The binder covered an acidic face of its target, a bacterial protein containing a type IV restriction endonuclease Mrr domain. One target helix presented Glu41, Glu42 and Glu46 alongside the nonpolar Val45 and Ile49, and ran on to Gly50. Ser57, Glu58 and Gly61 lay on a neighboring helical stretch, and a loop contributed Glu162. All structures and binding effects described here came from a structure prediction model, so they are plausible estimates and not measurements.

Target sequence: MLPSGEATPDELLRSSHRAIGDALAADLLARVRDASPLFFEELIVELLIGMGYGGTSENAGKAIGKSGDDGVDGVIDQDPLGVDQIYVQAKRNREGNNIGAGAIRDFFGALNLKKAQKGIFFTTASFTSSAIQTAENLGIRIVLIDGQRLAELMLRYNIGCEDEEILHLKKVDEEFFER

Starting binder sequence: MRSEFDRLAEAPDEELEGALEALEAKFRADPSAADRGTRILLRIMLRVAKRKGNERLRRAIRRVLRRYQ

Predicted starting complex, target first:
């Protein structure tokens, strides 16, 4: 009984597509958490390149290096001339081992030391509310990407996933019938 | 802004084949040249080959990745 009081076919299609995407994003995130530290390092660089940051894979691969056991950091160019530079840090944390305000302050200190103008901090976990507030209060553009958002970006840019099928929705060509 | 993937996806297959051969020759001469950046380039080329449906190139890239990872 679709016409009245129930979700329309369009609503069902859209909700189902969202549910499939959410499940795939969750699967991607779990796989990233279980992968090697080397895999995580290369994933972050590949994602940034796919999004248009860091120029070539060679340049971005040199600019971003290992930081501790489960992290990376480095400075990449936002634009080809290097006018805007972004300090990037990524930490692979277990679910529930969230990033606090102290880590954000350390990130900000490192960003300033490297003289970058903007920052992106990735984690496979989440940020505490105090971490988010700290980033907002620091007065520099600092983007915080938690695990859910990281996986959504991987989906969007086909990092770790690929198109299976593309469905083309059609509508009536009203001009054809205007006679 | 065009990504490295977008640029490679628009390149002729012959250009991609030449780039793969050049990387492979570089790795044979110096295996340490198979670093983070070159592995990522090969993975991008692999995704491009899959998008183009070029199965021969896809298999060639995978062979190089397996050998020098």

This 69-residue minibinder met the target mainly through its third helix, from Arg36 to Lys50. Near the binder's N-terminus, Glu4 also touched the target's Thr56 and hydrogen-bonded to Ser57. The starting design served as the initial running best.

The first variant combined the swaps R39E and I40L. The binder's Arg39 had formed a salt bridge with the target's Glu42, while Ile40 had rested against Glu42, Val45, Glu46 and Ser57. The calculation strongly disfavored the pair, and no reliable binding pose emerged. Placing a carboxylate opposite Glu42 probably turned attraction into repulsion, although the differently branched leucine may have contributed.

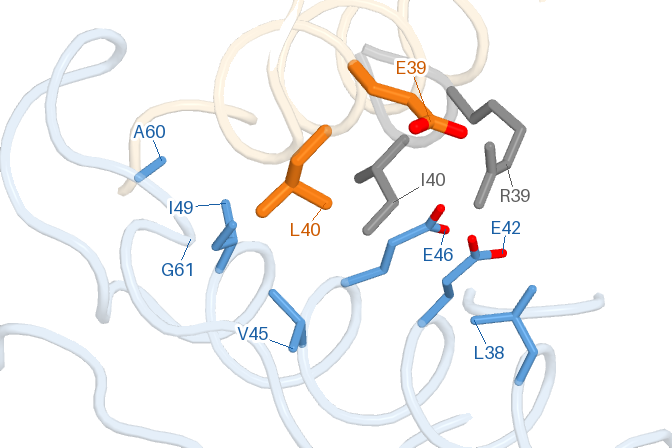
R39E and I40L near the target's Glu42, Val45 and Glu46, with old side chains in gray, new ones in orange and target residues in blue. Throughout, dashed lines are the polar contacts of just the one model drawn; the text counts only contacts that most of the models share.

G37L came with I40W. The binder's Gly37 had made a backbone hydrogen bond to the target's Ser57, and Ile40 had occupied the space between that serine and Val45. This variant ranked far lower and could not be placed on the target with confidence. Both swaps added bulk where the two proteins came close, so crowding was a plausible cause.

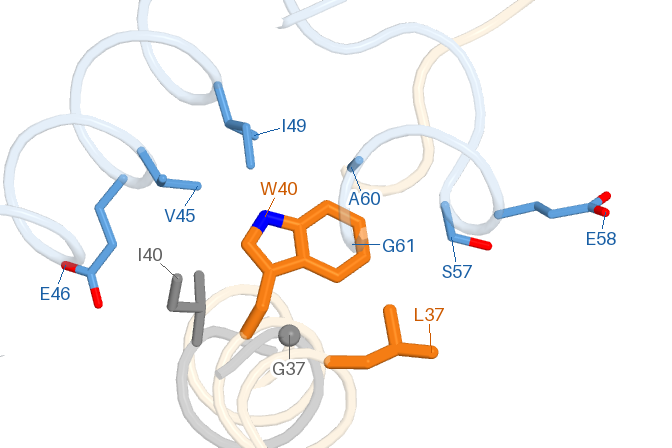
G37L and I40W with the target's Val45, Ile49, Ser57 and Glu58.

L41K changed a binder leucine that had only grazed the target's Ser57. The predicted effect was neutral, and the swap was not kept. Lys41 formed a salt bridge with the target's Glu58, but the binder's Glu4 lost some contact with Ser57 and now lay near the like charge of Glu58. The gain and the costs may have cancelled.

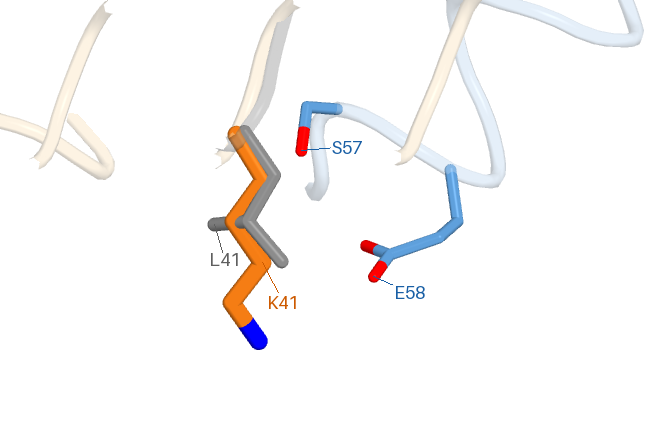
L41K beside the target's Ser57 and Glu58.

I44R replaced a binder isoleucine in light contact with the target's Glu46, Ile49 and Ser57. It was predicted to destabilize the complex severely, leaving no dependable pose. A positive charge might seem suited to an acidic surface, but a long, charged side chain may have been hard to accommodate next to the nonpolar Ile49.

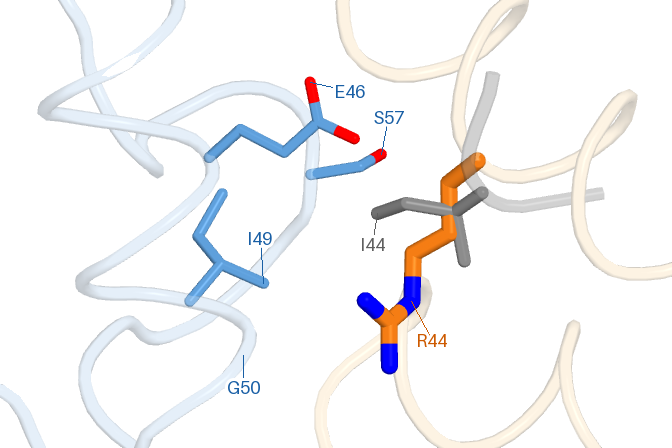
I44R with the target's Glu46, Ile49, Gly50 and Ser57.

Another variant paired I40F with L41P, altering the binder's isoleucine over the target's Val45 and its leucine at the edge of Ser57. It ranked lower than the running best. Phe40 reached the target's Ile49, Gly61 and Ile64 but left Ser57, while Pro41 lay against Ser57 and Glu58. The binder's Glu4 lost its hydrogen bonds to Ser57. That loss, or the strain of a proline within a helix, may have outweighed the broader nonpolar contact.

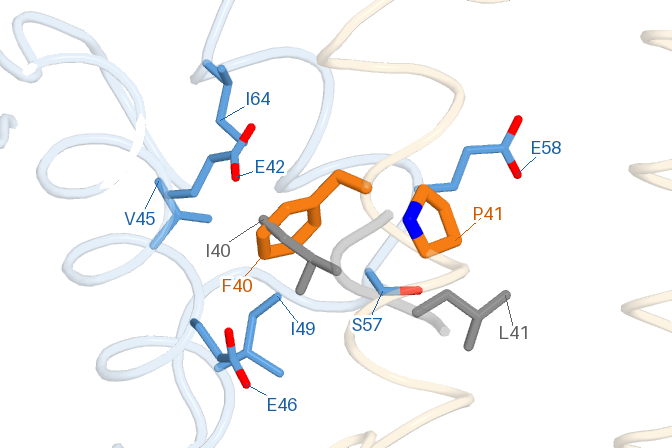
I40F and L41P among the target's Val45, Ile49, Ser57, Glu58 and Ile64.

M1K and I40R introduced positive charges into the binder, in place of the methionine that had touched the target's Pro80 and the isoleucine that had covered Val45. The predicted effect was strongly negative, and the model found no convincing arrangement of the complex. Burying arginine against Val45 was probably costly despite the glutamates nearby, though the swap at position 1 could have shared the blame.

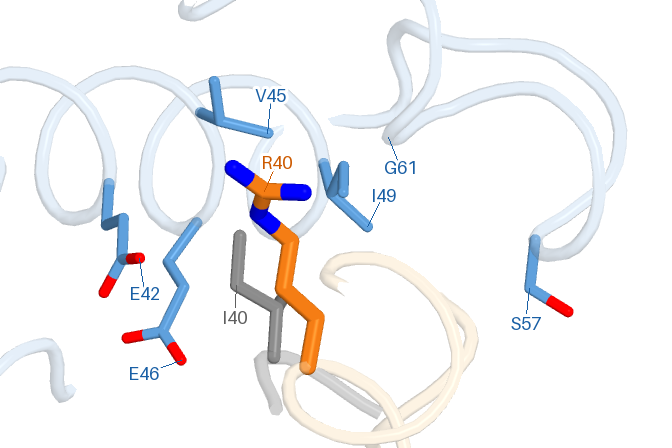
I40R with the target's Glu42, Val45, Glu46 and Ser57.

K50M acted alone on the binder lysine that had formed a salt bridge with the target's Glu162. The calculation disfavored it. Met50 still touched Glu162 but offered no charge. Since methionine has roughly the reach of lysine, the comparison suggested that the charged tip was what mattered.

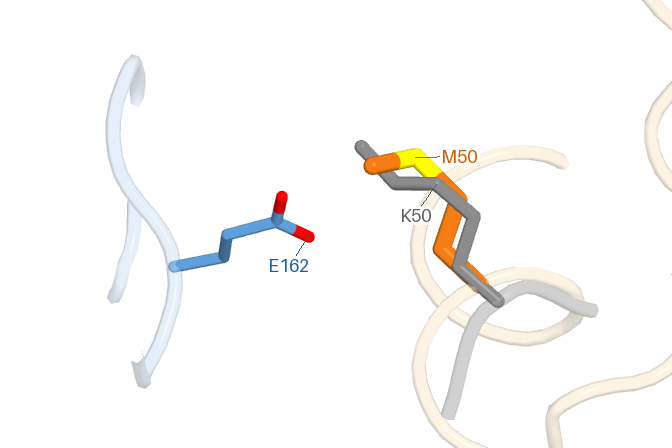
K50M opposite the target's Glu162.

R43Y and K50F put aromatic rings on the binder's third helix. Arg43 had brushed the target's Glu42 and Glu46, and Lys50 had paired with Glu162. The variant ranked much lower, with its position on the target left uncertain. Removing two positive charges facing glutamates probably weakened the electrostatic match, and the rings may also have fitted poorly.

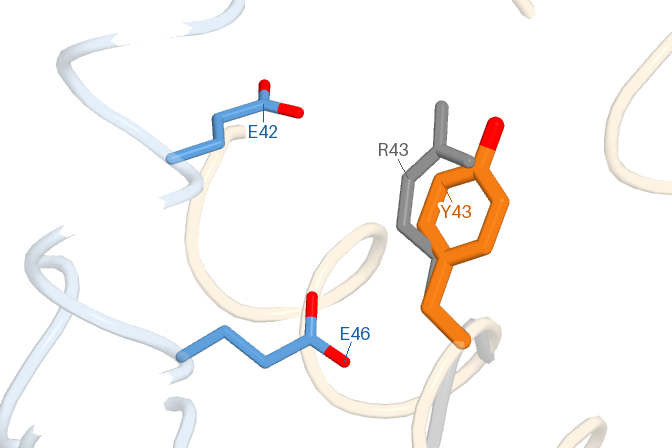
R43Y near the target's Glu42 and Glu46, with the variant laid onto the earlier design's pose.

S3Q was combined with R36H. The binder's Ser3 had lain at the fringe of the target's Ile49 and Gly50. Arg36 had formed a salt bridge with Glu41, touched Glu42 and hydrogen-bonded to the backbone of Gly61 and Ile64. The pair was predicted to destabilize the complex greatly, and no trustworthy pose resulted. Histidine may have given up arginine's polar contacts without supplying a good fit of its own, but its effect could not be separated from that of Gln3.

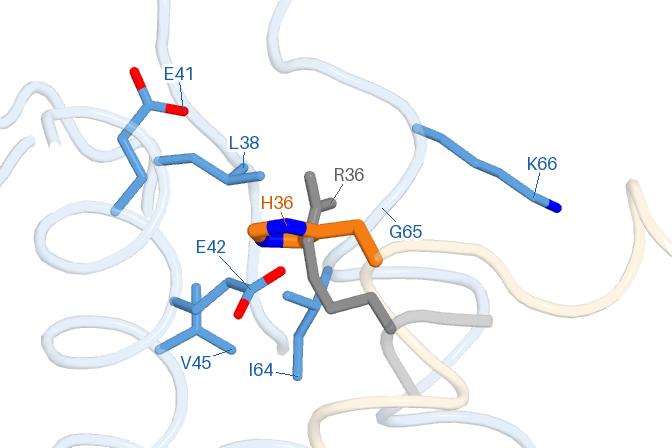
R36H with the target's Leu38, Glu41, Glu42, Val45 and Ile64.

S3R and K50L altered the binder's serine near the target's Gly50 and its lysine opposite Glu162. The predicted effect was negative. Arg3 found no lasting partner, and Leu50 touched Glu162 without pairing with its charge. The binder's Glu4 also lost some contact with Ser57, and Arg36 its hydrogen bond to Gly61. As with methionine at position 50, the missing salt bridge was a likely contributor.

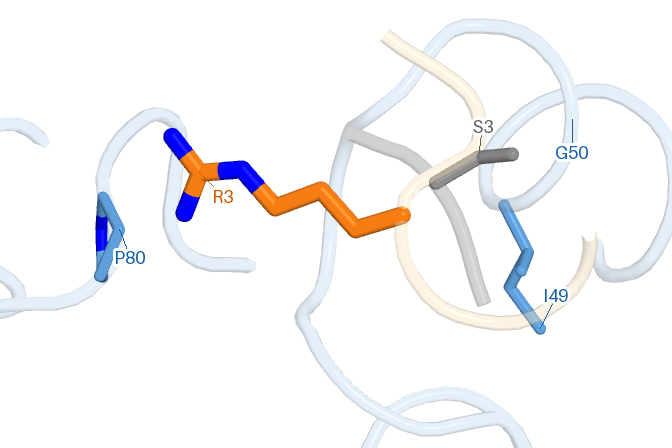
S3R near the target's Ile49, Gly50 and Pro80.

M1Y and S3W enlarged the binder's N-terminal loop, where Met1 had met the target's Pro80 and Ser3 had skimmed Ile49 and Gly50. The calculation disfavored this variant heavily and could not settle on a pose. The light original contacts did little to explain so large an effect, though the rings may have lacked room.

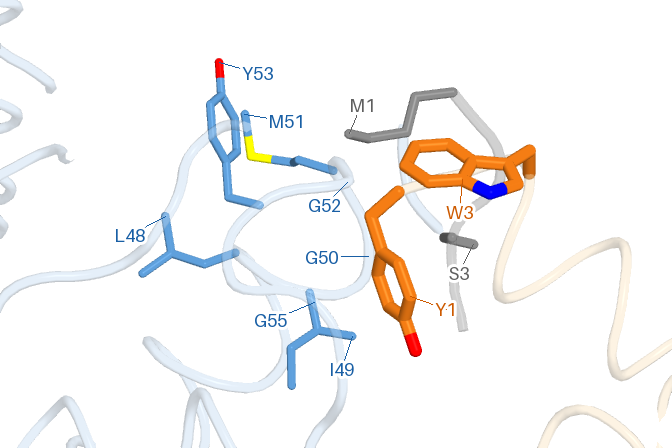
M1Y and S3W near the target's Ile49, Gly50, Gly52 and Tyr53, with the variant laid onto the earlier design's pose.

R36V came with I40V. The binder's Arg36 had linked the target's Glu41 to the backbone of Gly61 and Ile64, and Ile40 had sat against Glu42, Val45, Glu46 and Ser57. The pair was predicted to stabilize the complex substantially and became the running best. Val36 nestled against Glu41, Glu42 and Val45, Val40 kept the isoleucine's partners, and the binder's Thr38 gained contact with Glu58. Compact nonpolar side chains may have let the helix seat better around Val45, more than repaying the loss of arginine's polar bonds. Neither swap was tried alone, so the credit belonged to the pair.

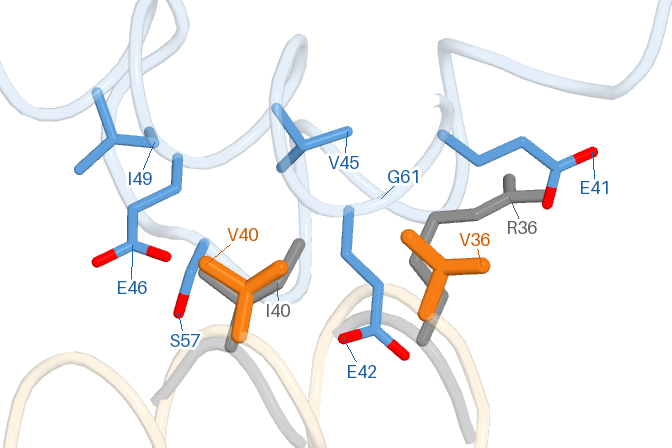
R36V and I40V with the target's Glu41, Glu42, Val45, Glu46 and Ser57.

On this new background, V36M and G37K replaced the binder's valine against the target's Glu41, Glu42 and Val45, and its glycine bonded to Ser57. The variant ranked far below the running best. Met36 kept those neighbors and added Gly61, while Lys37 lay along Glu58, Gly61 and Lys62. However, the binder's Thr38 left Glu58, and its Arg47 lost a hydrogen bond to the backbone of the target's Asn158. The longer side chains probably shifted the helix, and Lys37 may have been uncomfortable beside Lys62.

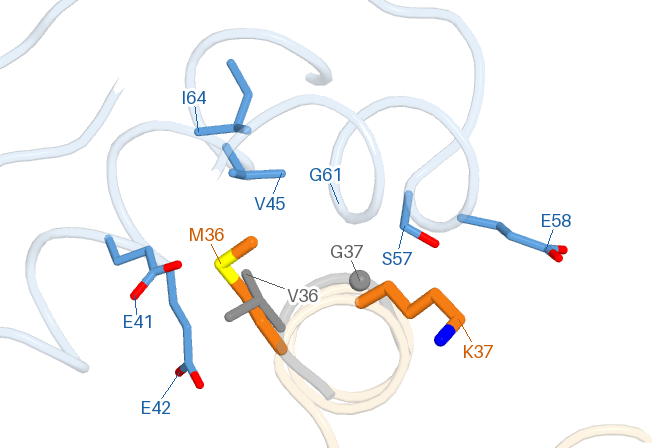
V36M and G37K with the target's Glu41, Val45, Ser57, Glu58 and Gly61.

S3N changed only the binder's Ser3, which in the running best rested against the target's Gly50. The calculation favored the swap, and it was carried forward with both valines. Asn3 hydrogen-bonded to the backbone of Gly50, although the binder's Gly37 lost its bond to Ser57. A short amide apparently had the right reach for this backbone site. Glutamine, arginine and tryptophan had appeared here only alongside other swaps, so they offered no clean comparison.

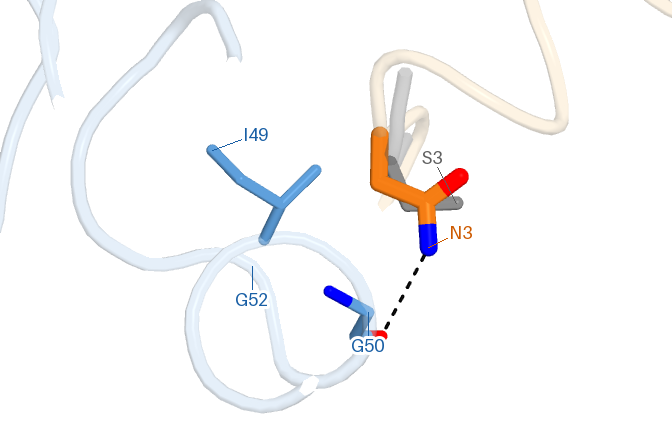
S3N beside the target's Ile49, Gly50 and Gly52.

D6E and K50Q changed the binder's Asp6, which had no persistent contact with the target, and Lys50, still paired with the target's Glu162. The predicted effect was negative, and the running best stood. Glu6 likewise found no partner, while Gln50 hydrogen-bonded to Glu162. A neutral hydrogen bond seemed an inadequate substitute for the salt bridge, consistent with every other replacement of this lysine.

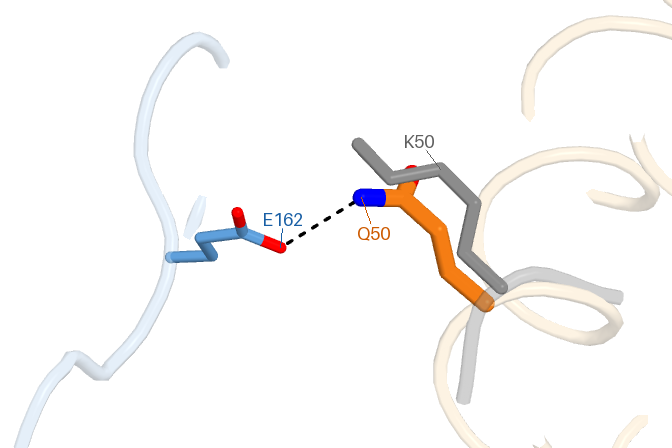
K50Q facing the target's Glu162.

The best design overall carried S3N, R36V and I40V. It ranked far above the start and had a confidently predicted interface.

Final binder sequence: MRNEFDRLAEAPDEELEGALEALEAKFRADPSAADVGTRVLLRIMLRVAKRKGNERLRRAIRRVLRRYQ

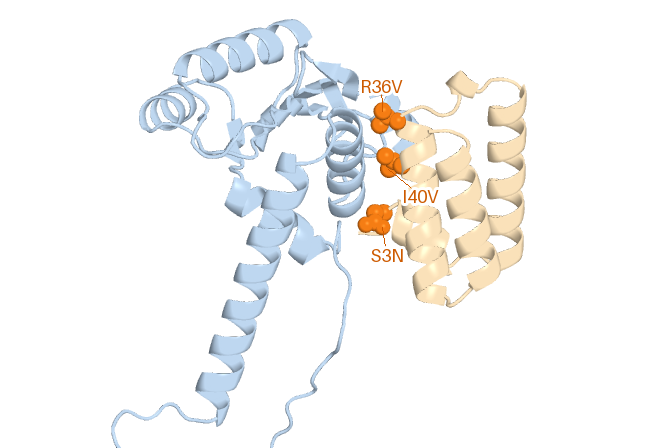
The whole final complex, with the target in pale blue, the binder in pale orange and the side chains that differ from the start as orange spheres.

For this target, the predictions favored a compact nonpolar center bordered by positive charges. Binder positions 36 and 40 did best as a pair of valines around the target's Val45. The binder's Arg39, Arg47 and Lys50 formed salt bridges with Glu42, Glu46 and Glu162, respectively. The evidence for keeping the charge was firmest at position 50, and position 47 was never varied. At the N-terminus, the calculation favored asparagine at position 3 for the backbone of the target's Gly50, with Glu4 retaining its hydrogen bonds to Ser57. The binder's Thr38 and Leu41 lay against Glu58, where an added salt bridge from position 41 had brought no predicted gain on the starting design.

The predictions argued against arginine at binder position 44 and a neutral residue at 50. With less certainty, because the swaps came in pairs, they also disfavored an acid at 39, larger side chains at 37 and 40, histidine or methionine at 36, proline at 41, and aromatic rings at 43 or in the N-terminal loop. Extra contacts or extra positive charge did not by themselves improve predicted binding, and the fit of each side chain to its own patch appeared to matter more.